Researcher: The target is a DUF2529 domain-containing protein from Bacillales.

Target sequence: MLKMFSTQLTGLLGRIQNKQEENFEDAARLLAQASAGQGKIYIFGPNEMAAVGMEATSGVEPLQSAAILEPSSPPTFTAADRAMIITRFSSDQNGIEAAEVLRREGVPFISVCTSDEDNEKSLAELADVHIDLFLKKGLLPDETGNRYGYPGPIAALYVYYGLKFTIDEILAEYDQL

Starting binder sequence: SDVEIKRRKVRELFFAYNNTRDEERKEEIVRRILEILASIGDSPEGERLKRIIRKLLYLFAGL

This is the structural model for those sequences.
């Protein structure tokens, strides 16, 4: 079971990377502007997607300028602030509400989620840059043909590390000024 | 030194670039950075500064 899961997960992570190279660059560039402008990179992920914010703020290698966004009690934003919203699906209402707060405040942000609806009001469409997880269902079949083994946080953390490596490179060059 | 003065000015310009959402202002700042880039001489210090500025223009502004 773990071997099948690992094979499917490796394929998923490869697809996320290979299909979105430009979006990774654009997202990292957008987020790095916060640190360079002495603003914050605000991170919101409901439920299990809060794992990204925990990694970024409390991990062994925290992201410079990262802070947790509480959408129901937002801070006073600055022009340098940027944000990242992570959900399972672009239809997630918690993600959409967070995106609407950021748009009203004029804070540029990225989304990390699976596009599960094609509409103007989805999280993916509201974001300045979108990175798709391509993760509509669990990676394993059960006895009834349903899918299980949904690795949402793993896929989201993979995206986060890709962004962090690029952001850190940008800021290292900026620090040489 | 001349290189040091230009380095400080460019650093101020990148900070301003990242602290505005006005696209017209961003374009003006990029033009100023490009002017300074063109004025930097070929000393070892100058060449290092030019390399850093070019990379940051790509990384921040996509240029």

Modeller: However plausible they look, all the structures and binding effects here are computed, not measured.

Researcher: What does R21E do, in the loop after the binder's first helix?

Modeller: It is predicted to be tolerated, and the starting design remains the reference. Arginine hydrogen-bonds to the target's backbone at T78, E105 and G106. Glutamate instead forms a salt bridge with the target's R82 and touches P108, apparently an even trade.

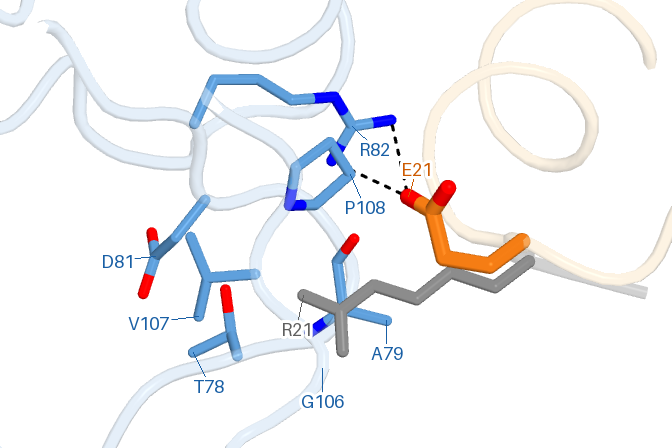
R21E near target T78, R82, G106 and P108, with the old side chain gray, the new one orange and target residues blue. The close-ups each come from a single predicted structure, whose polar contacts are dashed; the discussion ignores those that don't recur across predictions.

Researcher: And F15T, in helix 1?

Modeller: Affinity is expected to stay about level, so the reference stands. The ring's contact with target G37 and Q38 gives way to a threonine hydrogen bond with target Y174, which may compensate.

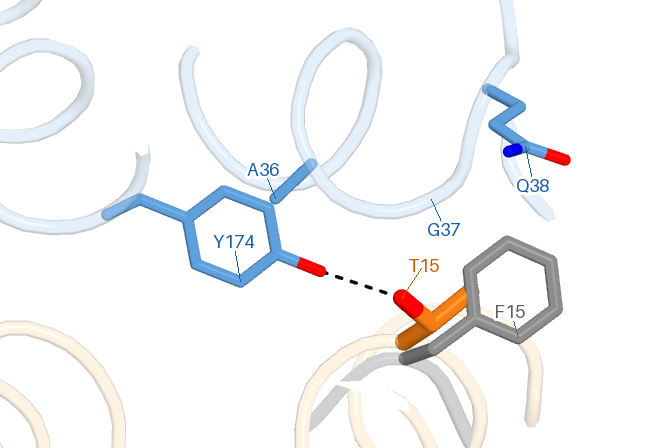
F15T with target G37, Q38 and Y174.

Researcher: What about R21W?

Modeller: This too is predicted to be tolerated, without displacing the reference. Tryptophan lies against target T78 and A79 and keeps the backbone bond to G106. The position seems to accommodate very different chemistries.

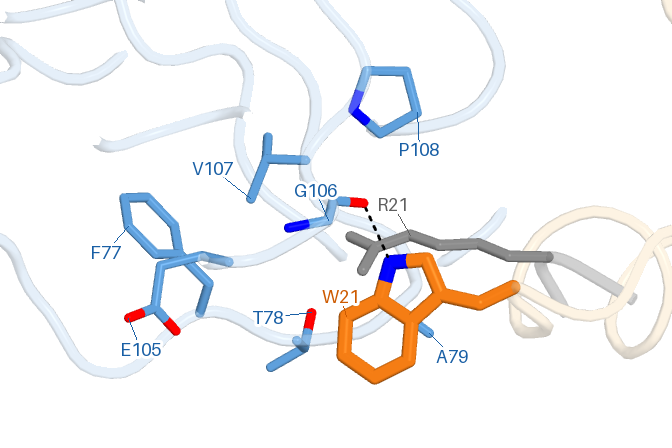
R21W with target T78, A79 and G106.

Researcher: How does R7W+R11I fare, in helix 1?

Modeller: The pair is predicted to be severely damaging and is dropped. Both arginines touch the target's last residue, L177, and bond to its backbone, with R11 also bonding to that of Y174. The variant has no reliable placement on the target. Losing those hydrogen-bond donors is a plausible cause, though neither change can be blamed alone.

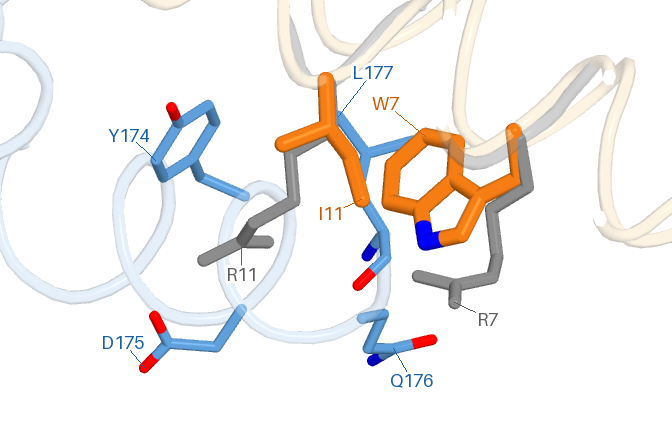
R7W+R11I laid onto the earlier design's pose, beside target Y174 and L177.

Researcher: What happens with I52N, in helix 3?

Modeller: It is expected to enhance affinity and becomes the reference. Isoleucine only rests against target Q176 and L177. Asparagine still touches L177 and hydrogen-bonds to both the side chain and backbone of target E173, suggesting that an amide suits this polar spot. Elsewhere, binder R11 gains contact with Y174, while binder R48 loses its bond to Q176.

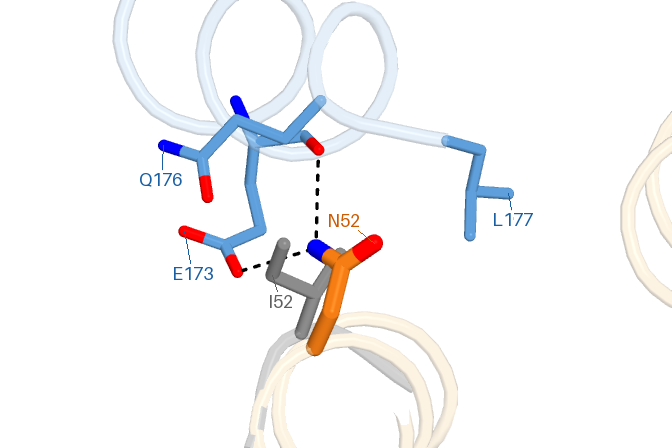
I52N with target E173, Q176 and L177.

Researcher: And L59A, further along that helix?

Modeller: It is predicted to be strongly advantageous, so the reference now carries I52N+L59A. Alanine gives up leucine's contact with target E173 but keeps the one with I170 and the backbone bond to R29. Binder N52 now nestles against E173. The smaller side chain may let the helix settle better, though the contacts alone hardly explain so large a gain.

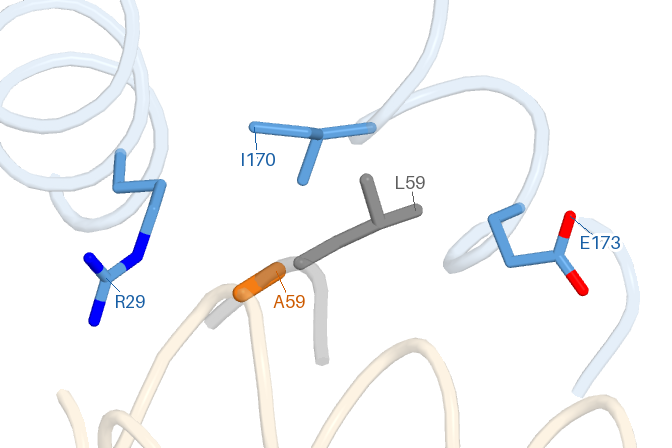
L59A with target R29, I170 and E173.

Researcher: What of R7K+Y58E, spanning helices 1 and 3?

Modeller: Little change in affinity is expected, and neither is carried forward. Lysine stays against target L177 but lacks arginine's bond to the Q176 backbone. Tyrosine's backbone bond to target R29 is replaced by a glutamate salt bridge with the same residue. The effects may cancel, or both may be small.

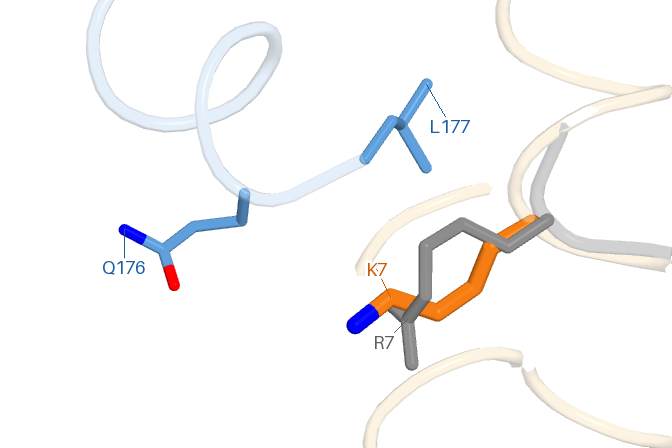
R7K with target Q176 and L177.

Researcher: How about R7F+R11E?

Modeller: That is expected to reduce affinity sharply, so it is set aside. The arginines' bonds to the backbone of target Y174, Q176 and L177 have no likely substitute, and no trustworthy complex emerges. Neither new side chain normally donates hydrogen bonds, and glutamate may be repelled by this acidic end of the target.

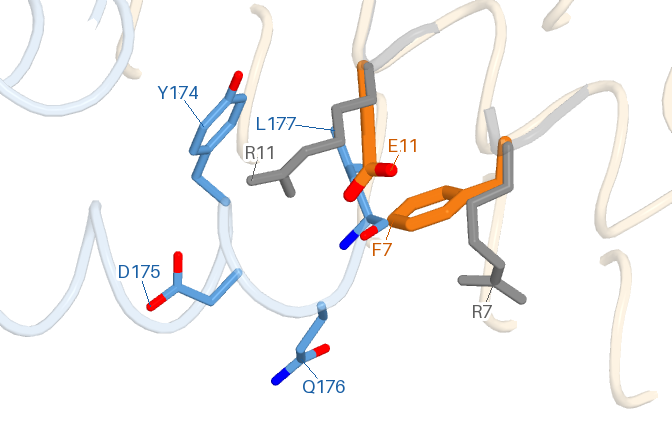
R7F+R11E laid onto the earlier design's pose, beside target Y174, Q176 and L177.

Researcher: And R7H+K55E?

Modeller: The combination is predicted to be highly damaging and is not kept. Histidine touches target L177 without bonding to Q176. In helix 3, K55 has a salt bridge with target E173, and glutamate puts a like charge there instead. Binder R11 also loses its hold on Y174. The charge reversal is a likely culprit, but it is not isolated.

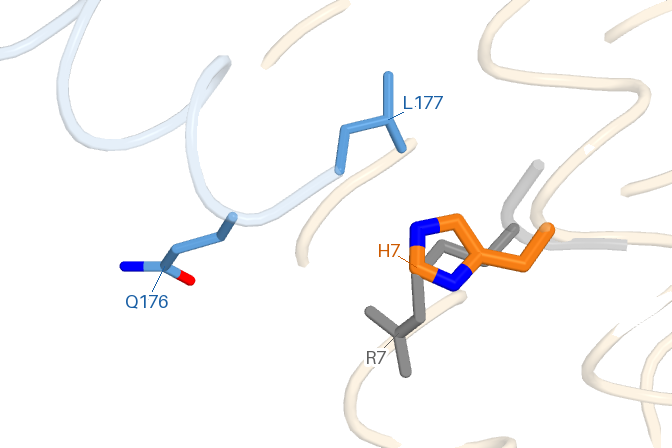
R7H with target Q176 and L177.

Researcher: What does F14Y+Y58Q do?

Modeller: It is expected to reduce affinity greatly, leaving the reference as it is. In helix 1, tyrosine keeps phenylalanine's contact with target L177 and adds Y174. Glutamine loses the backbone bond to target R29 and only grazes it. A poorly accommodated hydroxyl or the weaker R29 contact could be responsible, but the contacts do not settle it.

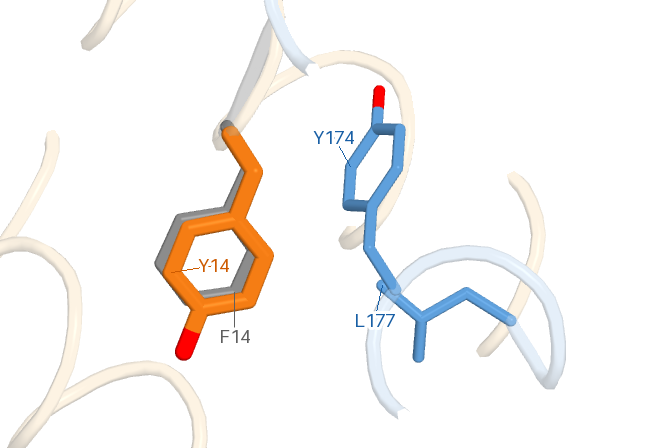
F14Y with target Y174 and L177.

Researcher: What about N19F, at the end of helix 1?

Modeller: This change is predicted to be very damaging and is discarded. Asparagine sits against target G37 and hydrogen-bonds to its backbone. The ring cannot make that bond and merely brushes G37, A79 and A80, while binder R11, N52 and F60 each lose some contact. Asparagine probably helps hold the binder in register.

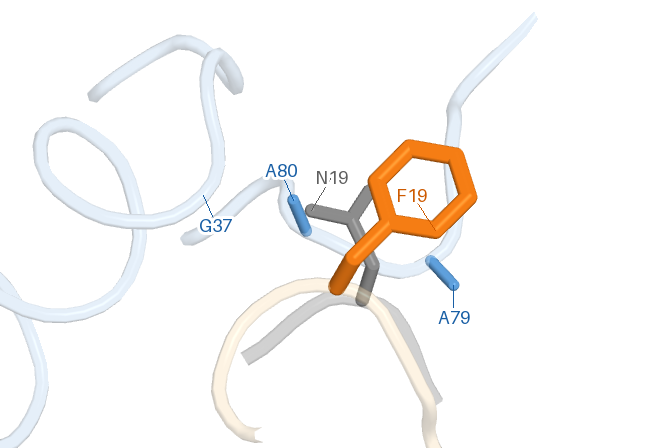
N19F with target G37, A79 and A80.

Researcher: And N19K+L56I?

Modeller: Affinity is expected to be much reduced, so the reference holds. Lysine reaches target G37 but loses the backbone bond. In helix 3, isoleucine meets the same target residues as leucine: E173, Y174 and L177. Binder R11 also lets go of Y174, and binder K26 comes near the like-charged target R82. The result fits a need for asparagine at 19, although isoleucine's different branching may contribute.

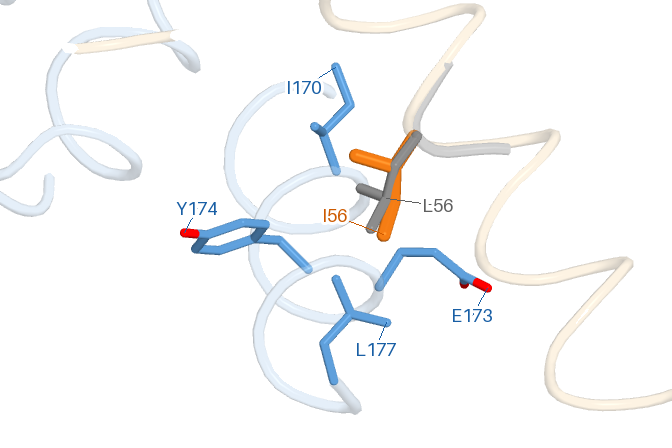
L56I with target E173, Y174 and L177.

Researcher: How does Y58L+A59K turn out?

Modeller: It is predicted to be seriously damaging, and both changes are dropped. Both positions lose their backbone bonds to target R29, which leucine scarcely reaches. Lysine still touches target I170, but binder N52 loses its bond to the E173 side chain. Crowding at 59 would fit the earlier gain with alanine, though Y58L may share the blame.

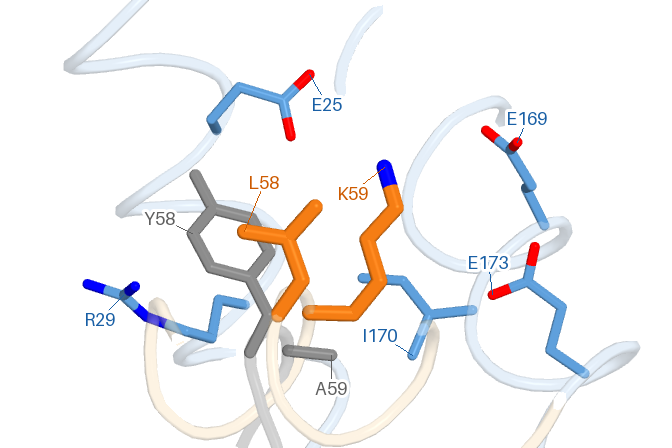
Y58L+A59K with target R29, I170 and E173.

Researcher: And F60Y, near the end of helix 3?

Modeller: That is expected to reduce affinity substantially, so phenylalanine stays. Its ring sits among target A32, Q33, A36, I170 and Y174. Tyrosine keeps most of these contacts and the backbone bond to Q33, but loses Y174. This largely hydrophobic pocket probably has no room or partner for a hydroxyl.

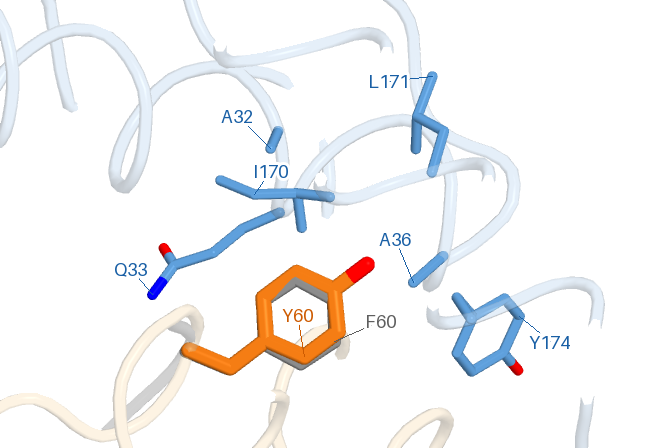
F60Y with target A32, Q33, A36, I170 and Y174.

Researcher: What does R7Q do alone?

Modeller: It is predicted to be tolerated, with the reference unchanged. Like arginine, glutamine bonds to the target's Q176 backbone and lies against L177. A positive charge therefore seems unnecessary here.

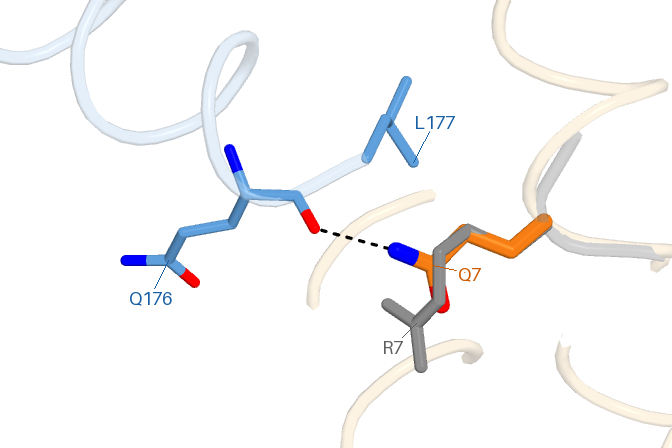
R7Q with target Q176 and L177.

Researcher: And R11K?

Modeller: It is expected to reduce affinity and is not adopted. Lysine still touches target Y174 and L177 and bonds to the L177 backbone, but misses the Y174 backbone. Charge alone seems insufficient, since arginine's broad guanidinium group can bridge both sites.

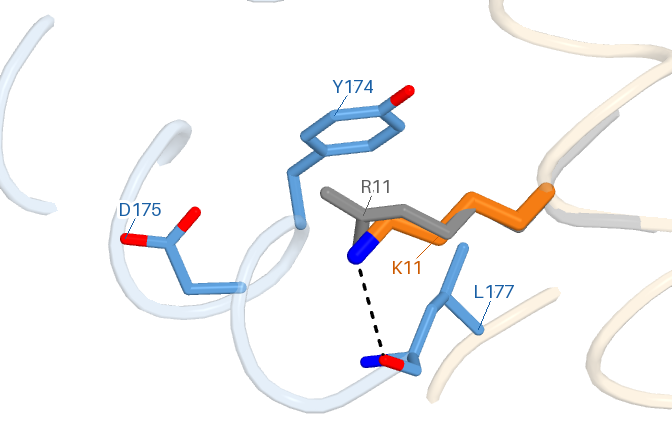
R11K with target Y174 and L177.

Researcher: What about R11N+T20F?

Modeller: The pair is predicted to be deeply damaging and is left behind. In the reference, R11 grips target Y174 and L177, while T20, in the loop, only skims target A79. The variant's position is too uncertain to read contacts from. Asparagine is probably too short to replace arginine, but an effect of the new ring cannot be excluded.

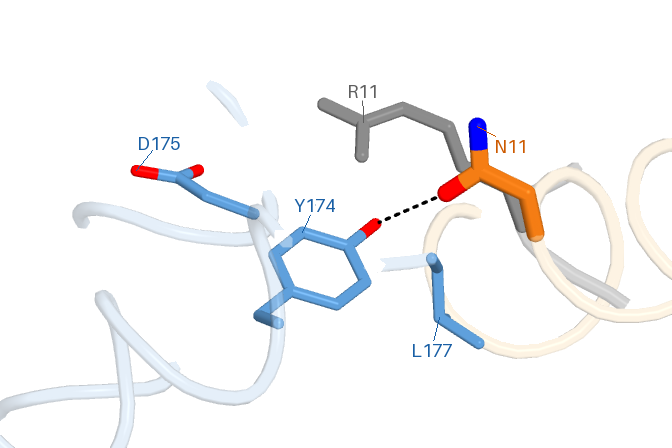
R11N with target Y174 and L177.

Researcher: And V10A+N18L, both in helix 1?

Modeller: Together they are predicted to be advantageous and become the reference. Alanine nearly gives up valine's contact with target L177. Leucine extends asparagine's contact with target Q33 to A36 and G37, and binder N52 gains a bond to the L177 backbone, though a few contacts elsewhere lapse. Covering that small nonpolar patch may help, but neither change is isolated.

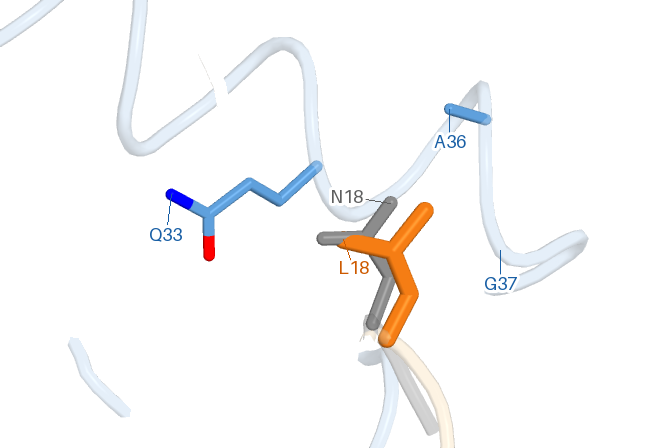
N18L with target Q33, A36 and G37.

Researcher: Which design is best overall?

Modeller: The one carrying V10A+N18L+I52N+L59A. It is expected to bind far better than the start, with a confidently modelled interface.

Final binder sequence: SDVEIKRRKARELFFAYLNTRDEERKEEIVRRILEILASIGDSPEGERLKRNIRKLLYAFAGL

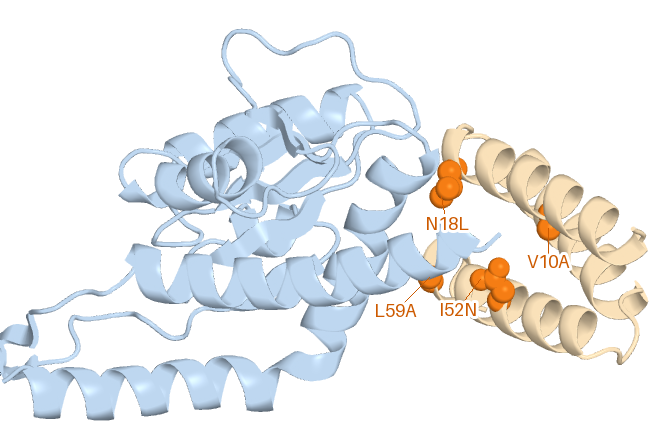
The final complex, with the target pale blue, the binder pale orange and side chains that differ from the start as orange spheres.

Researcher: What does this target want from a binder?

Modeller: The predictions favor polar anchors around a close-fitting hydrophobic centre. The anchors are binder R11 on the target's Y174 and L177 backbone, N19 on G37, N52 on E173 and probably K55 opposite that same glutamate. In the centre, they favor phenylalanine at binder position 60 and a small residue at 59, beside target I170. Leucine at 18 with alanine at 10 is favored as a pair, and F14 and L56 are prudent to keep.

Binder positions 15 and 21 look flexible, and 7 accepts glutamine. The predictions argue against replacing R11 or N19 and against a hydroxyl at 60. Less certainly, because they come from paired changes, they discourage an acid at 55, bulk at 59 and weakening the contact between 58 and the target's R29.